The target was a helix-turn-helix transcriptional regulator from Megamonas, possibly only one domain of the full protein. Proteins of this family typically bind DNA and control transcription.

Target sequence: KNPLHLGMGSMSKQYRLSKACTLLRKTSLSITDISYTVGFQHAPYFTKLFTQYIGETPSEYRKEYMRFGEDSFS

The site combined helical residues (K13, Q14, L17, S18, C21, T22, R25, Q52, Y53, I54, Y61, E64 and Y65) with a short loop, G55 and E56. It offered a greasy patch around L17, C21 and I54, acidic groups at E56 and E64, and basic ones at K13 and R25.

The binder was a nanobody, numbered sequentially along the chain shown rather than by an antibody scheme.

Starting binder: QVQLVESGGALVQPGGSLRLSCAASGFSVSSYTMRWYRQAPGKEREWVAGMYPRGGRTSYEDSVKGRFTISRDDARNTVYLQMNSLKPEDTAVYYCNVIMERFYWGQGTQVTVSS

Every structure here was modelled, and every verdict on binding was a prediction drawn from a score of that modelled interface, not a measurement.

### R to T at position 35

R35, in the binder's CDR1, used its side chain to hydrogen-bond the backbone of target I54 and formed a salt bridge with target E56. What R to T at position 35 did to binding, by prediction, was weaken it severely. The incumbent stayed unchanged. The model gave no reliable placement for T35. The likely reason is charge: threonine is neutral and cannot pair with the acidic E56.

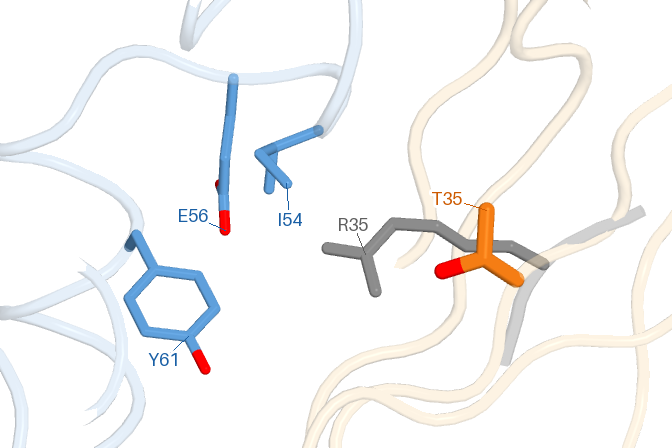
R to T at position 35, with the old side chain in gray, the new one in orange and target residues I54, E56 and Y61 in blue. These views use one predicted model apiece and draw its polar contacts as dashes; the text follows the consensus of the predictions, so the two can differ.

### R to I at position 54 with F to W at position 103

R54, in CDR2, packed against target F68. F103, in CDR3, sat in the greasy patch against target Q14, L17, S18, Y53 and I54. In this double mutant, the predicted interaction with the target was weakened by a large margin, and the incumbent was kept. Neither new side chain was placed reliably. Tryptophan is bulkier than phenylalanine and may not have fitted the patch, but the two substitutions were not separated.

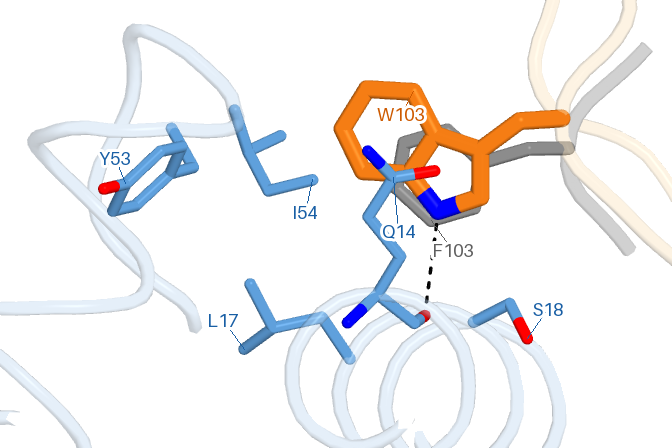
F to W at position 103, beside target residues Q14, L17, S18, Y53 and I54.

### T to W at position 33

T33, in CDR1, made a hydrogen bond from its backbone to target Y65. The mutant was expected to show weaker binding than the incumbent, which therefore stood. W33 had no trustworthy position in the model, so its contacts could not be read. Tryptophan is far larger than threonine, and its bulk was probably hard to accommodate here.

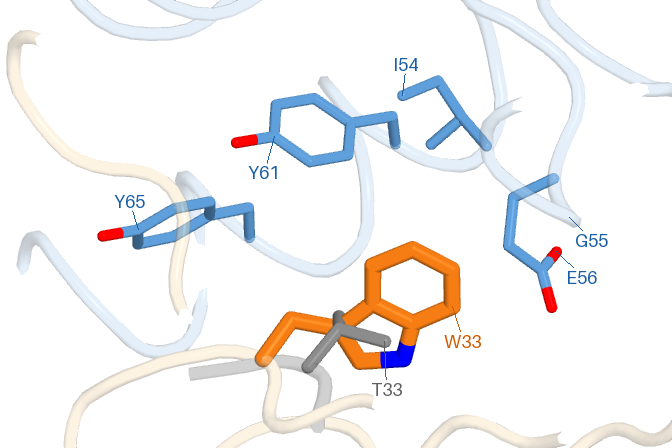
T to W at position 33, with target residues I54, G55, E56, Y61 and Y65.

### Y to H at position 32 with R to Y at position 54

Y32, in CDR1, only brushed target Y65, while R54 packed on target F68. Against the target, this double mutant was predicted to perform worse than the incumbent, and neither substitution was carried forward. H32 now packed on target F73, but Y54 held no lasting contact, so the packing on F68 was gone. That loss may have contributed, though the pair cannot show which substitution did the harm.

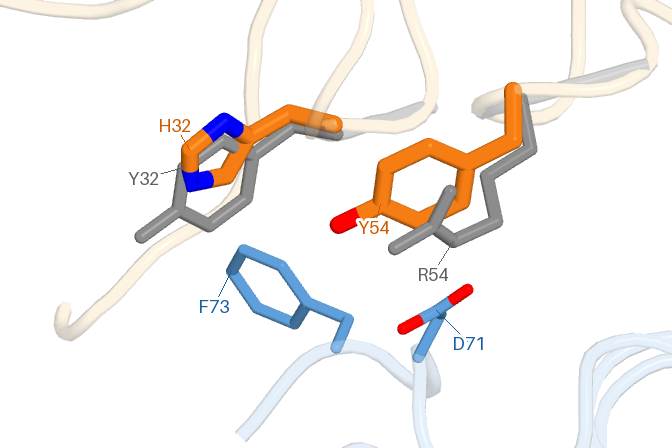
Y to H at position 32 and R to Y at position 54, with the old binder laid onto the new pose near target D71 and F73.

### E to N at position 101 with F to S at position 103

E101, in CDR3, lay at the margin of target S18, K19, T22 and R25. F103 still filled the greasy patch formed by target Q14, L17, S18, Y53 and I54. Introduced together, the substitutions were predicted to impair binding badly, and the incumbent stayed. Neither new residue was placed with confidence. Serine is small and polar, so it probably could not replace the phenylalanine ring, but the change at 101 may also have mattered.

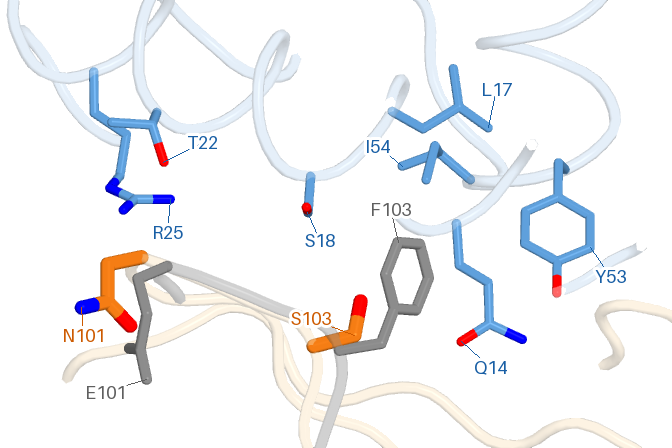
E to N at position 101 and F to S at position 103, laid onto the earlier pose, with target Q14, L17, S18, T22, R25, Y53 and I54.

### R to H at position 102

R102, in CDR3, made only glancing contact with target S18. What R to H at position 102 did to binding, by prediction, was leave it about as it was, and the incumbent was retained. H102 touched S18 just as lightly. Elsewhere, binder R54 lost its packing on target F68. With so little contact before or after, the side chain at 102 probably contributed little.

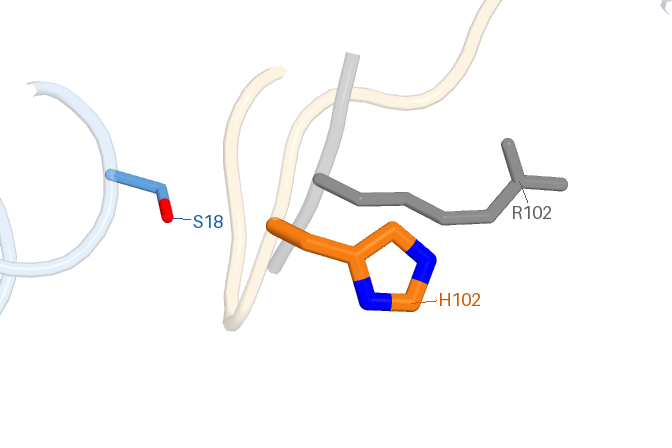
R to H at position 102, next to target S18.

### M to Y at position 100 with E to G at position 101

M100, in CDR3, hydrogen-bonded target R25 through its backbone, and neighboring E101 skirted target S18, K19, T22 and R25. In this double mutant, the interaction with the target was predicted to be much weaker, so the incumbent remained. The model could not settle either new residue. The contacts do not explain the result or divide the blame between the two positions.

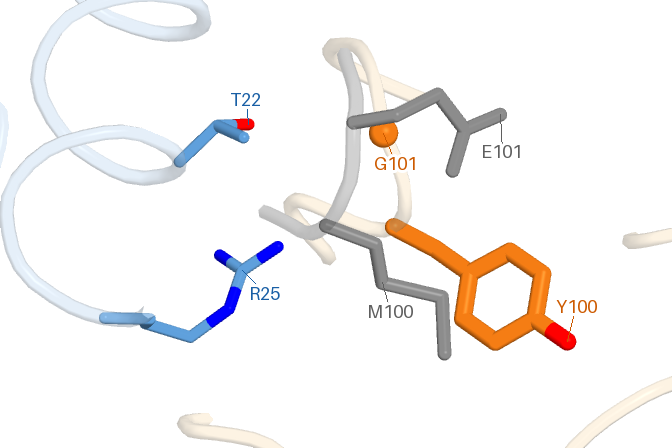
M to Y at position 100 and E to G at position 101, with target T22 and R25.

### P to L at position 53

P53, in CDR2, had no lasting contact with the target. The mutant was expected to show far stronger binding than the incumbent, and it became the new one, carrying L53 forward. L53 packed on target E64 and Y65, and its backbone hydrogen-bonded E64. Nearby, binder Y52 exchanged its hydrogen bond to target E56 for one to the backbone of G55, R54 made a backbone hydrogen bond to E64 in place of its packing on F68, and R57 formed a salt bridge with E56. Leucine probably helped by giving target Y65 a greasy partner.

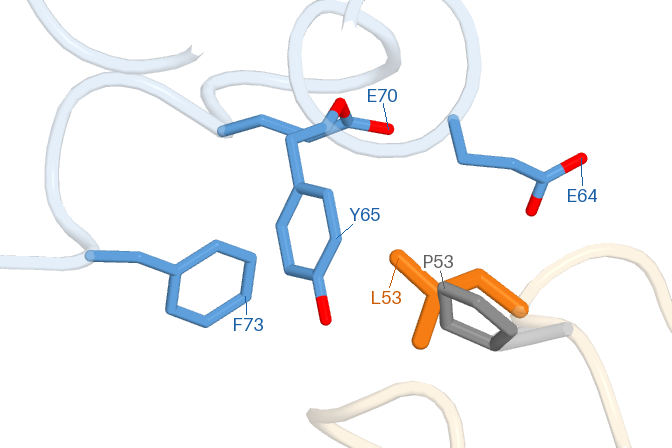
P to L at position 53, with target E64, Y65, E70 and F73.

### S to L at position 31 with I to L at position 99

S31, in CDR1, grazed target Y65, and I99, in CDR3, packed on target C21 and I54. Against the target, this double mutant was predicted to perform far worse than the incumbent, which was kept. L31 found no stable partner, L99 packed on S18 and C21 instead, and the whole pose shifted. Binder T33 lost its backbone hydrogen bond to target Y65, and L53 lost its packing on E64 and Y65. Those losses probably outweighed new contacts elsewhere, but the substitutions cannot be judged separately.

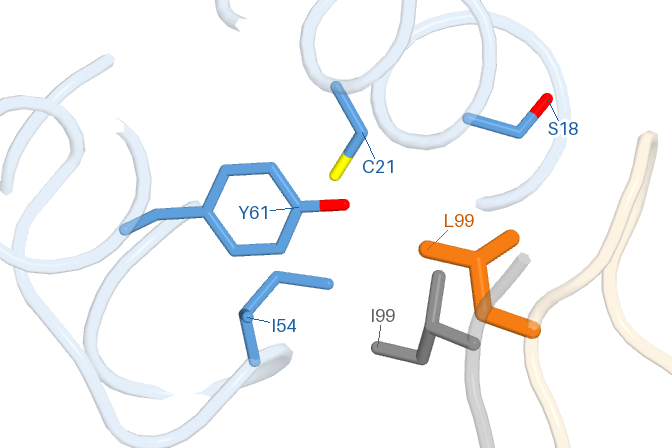
I to L at position 99, with target S18, C21, I54 and Y61.

### R to Y at position 54

In the incumbent, R54 made a backbone hydrogen bond to target E64 and packed on target R67, an uncomfortable neighbor of like charge. When introduced into this binder, the substitution was predicted to have almost no effect on binding, and the incumbent stayed. Y54 kept the backbone bond and the packing on R67, and added packing and a hydrogen bond to target D71. Binder L53 also reached target F68. Removing the like charge apparently brought little net gain.

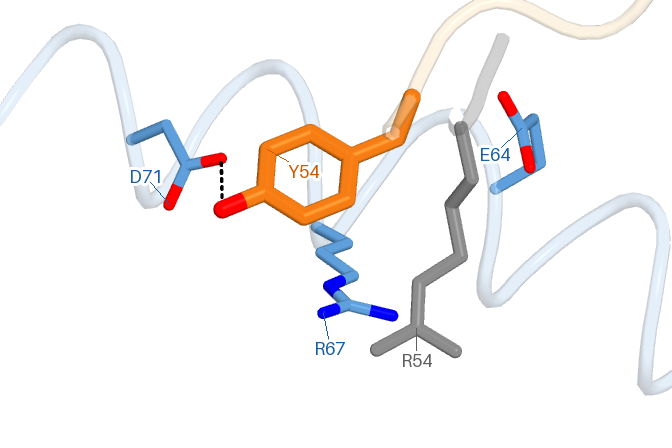
R to Y at position 54, with target E64, R67 and D71.

### S to R at position 31

S31 made slight contact with target Y65. What S to R at position 31 did to binding, by prediction, was leave it about as it was, and S31 was retained. R31 touched Y65 no more firmly. A longer, charged side chain seemed to find nothing useful here.

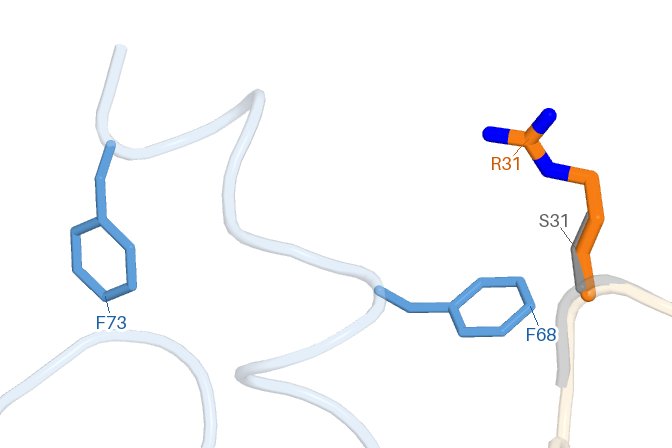
S to R at position 31, with target F68 and F73.

### R to F at position 35

R35 packed on target I54, hydrogen-bonded its backbone and held the salt bridge to target E56. In this mutant, the interaction with the target was predicted to be far weaker, and R35 stayed. F35 still packed on I54 but lost both polar links. Binder T33 gained contacts with target E64 and Y65, while F103 lost its packing on Y53. As with threonine, the probable cause is that an uncharged residue cannot pair with E56.

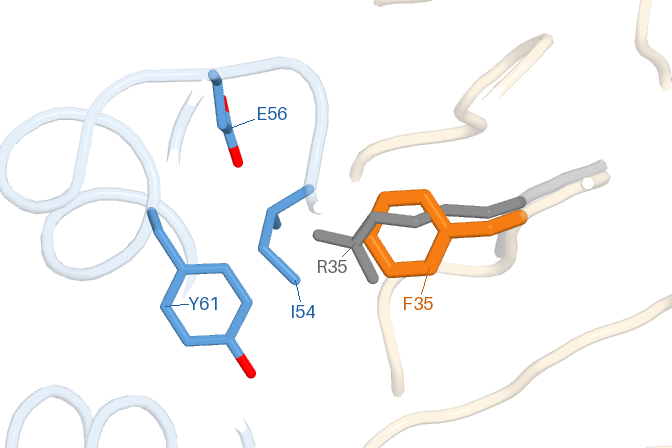
R to F at position 35, with target I54, E56 and Y61.

### R to K at position 54 with E to T at position 101

R54 had its backbone bond to target E64 and its strained packing on R67. E101 made marginal contact with target S18, T22 and R25. The double mutant was expected to show weaker binding than the incumbent, which was kept. K54 packed on E64 and R67, retained the backbone bond and added a hydrogen bond to the backbone of K63, but its positive charge still sat near R67. T101 gained a backbone hydrogen bond to S18, while binder R57 lost its salt bridge to E56. The contacts do not clearly explain the drop.

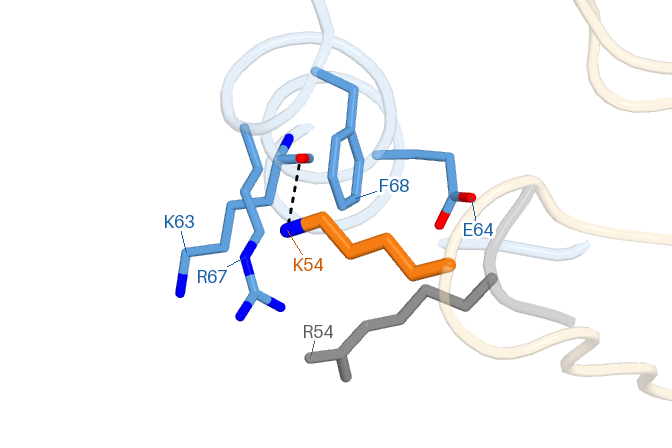
R to K at position 54, with target K63, E64, R67 and F68.

### Y to N at position 52

Y52, in CDR2, hydrogen-bonded the backbone of target G55 and packed on target E56 and E64. Against the target, the mutant was predicted to perform on par with the incumbent, so Y52 was kept. N52 packed only on E64. The contacts lost at G55 and E56 were therefore probably worth little.

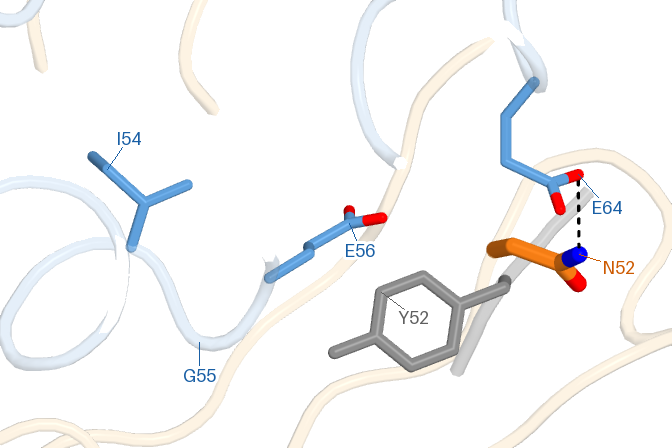
Y to N at position 52, with target I54, G55, E56 and E64.

### Y to H at position 52 with R to H at position 54

Y52 had the contacts just described, and R54 still sat beside target E64 and R67. Introduced together, the substitutions were predicted to improve binding, and both were carried forward in a new incumbent. H52 packed on target E56 and E64 and hydrogen-bonded E64, whereas H54 only skimmed E64 and R67. Binder T33 gained hydrogen bonds to E64 and Y65. A polar ring at 52 probably suited the acidic E64, though the pair was never split.

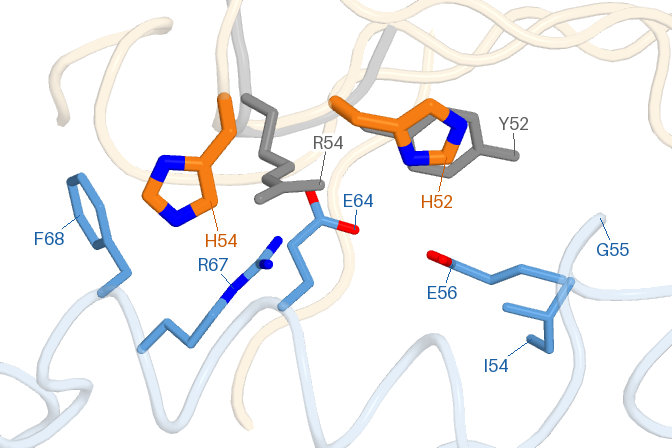
Y to H at position 52 and R to H at position 54, with target I54, G55, E56, E64, R67 and F68.

### Y to H at position 32

Y32 remained in light contact with target Y65. What Y to H at position 32 did to binding, by prediction, was weaken it, and Y32 was retained. H32 touched Y65 just as lightly, but binder T33 lost its hydrogen bond to Y65, while H54 picked up packing on target F68. Histidine's smaller, more polar ring was probably a poorer match for the aromatic Y65.

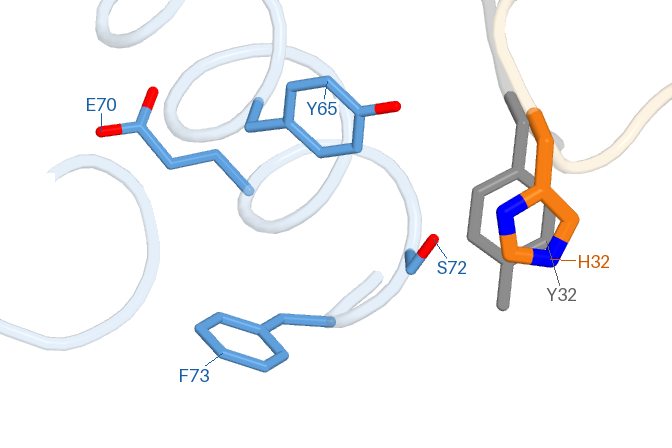
Y to H at position 32, with target Y65, E70, S72 and F73.

### R to K at position 57

R57, in CDR2, formed salt bridges with target E56 and E64. In this mutant, the interaction with the target was predicted to be essentially preserved, and the incumbent stood. K57 made no lasting contact, although it kept the positive charge. The salt bridges at this position thus appeared to add little.

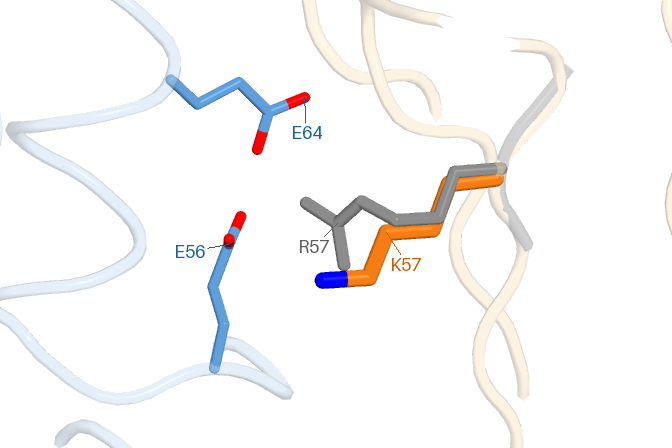
R to K at position 57, with target E56 and E64.

### Y to W at position 32

Y32 was still only brushing target Y65. The mutant was expected to show stronger binding than the incumbent, and W32 was carried forward. It packed on both target R25 and Y65. The larger aromatic surface is the likely reason.

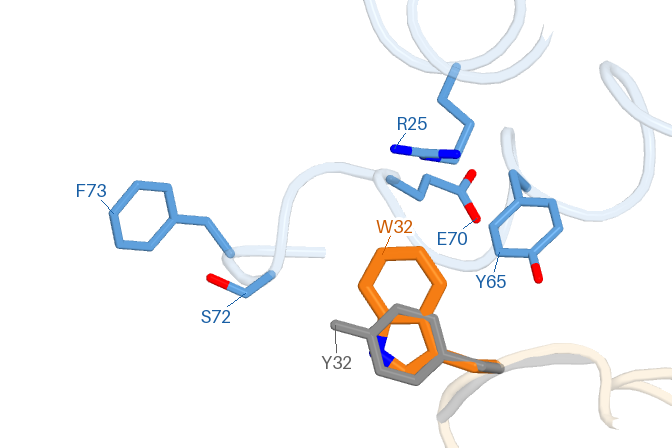
Y to W at position 32, with target R25, Y65, E70, S72 and F73.

### The final design

The last incumbent was the best overall, and its predicted binding was far stronger than the starting binder's. It carried W32, H52, L53 and H54.

Final binder: QVQLVESGGALVQPGGSLRLSCAASGFSVSSWTMRWYRQAPGKEREWVAGMHLHGGRTSYEDSVKGRFTISRDDARNTVYLQMNSLKPEDTAVYYCNVIMERFYWGQGTQVTVSS

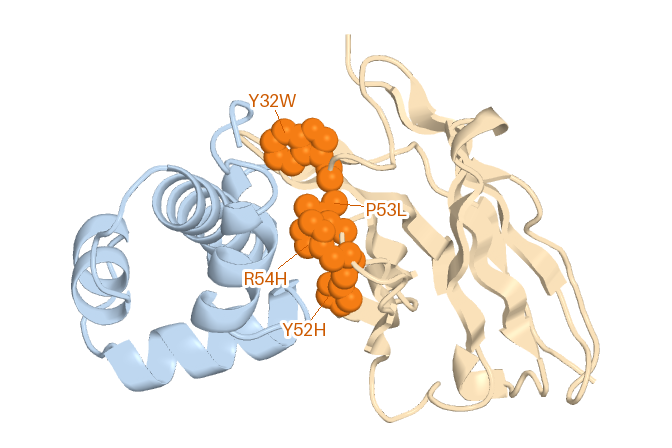
The whole complex, with the target in pale blue, the binder in pale orange and the changed side chains as orange spheres.

### What this target wants from a binder

The predictions favored a positively charged arginine at binder position 35, facing target E56 and the backbone of I54. Neutral replacements, whether small or aromatic, cost a great deal.

Beside it, they favored a large aromatic at 32 against target Y65 and R25, with tryptophan ahead of tyrosine and histidine behind. Position 33 was best left as small, polar threonine, since tryptophan there was unfavorable. In CDR2, leucine at 53 brought the largest predicted gain, by packing on E64 and Y65. Histidines at 52 and 54 helped as a pair, so their separate shares are unknown.

In CDR3, phenylalanine at 103 and isoleucine at 99 filled the greasy patch and are best kept. The evidence is less firm there, because each was changed only alongside another residue. The same doubt covers M100 and E101, where every combination tried did worse.

Positions 31, 57 and 102 tolerated the single substitutions tried, so they offer freedom but little expected gain. The main things to avoid are losing the charge at 35, adding bulk at 33 and disturbing the CDR3 residues that cover the greasy patch.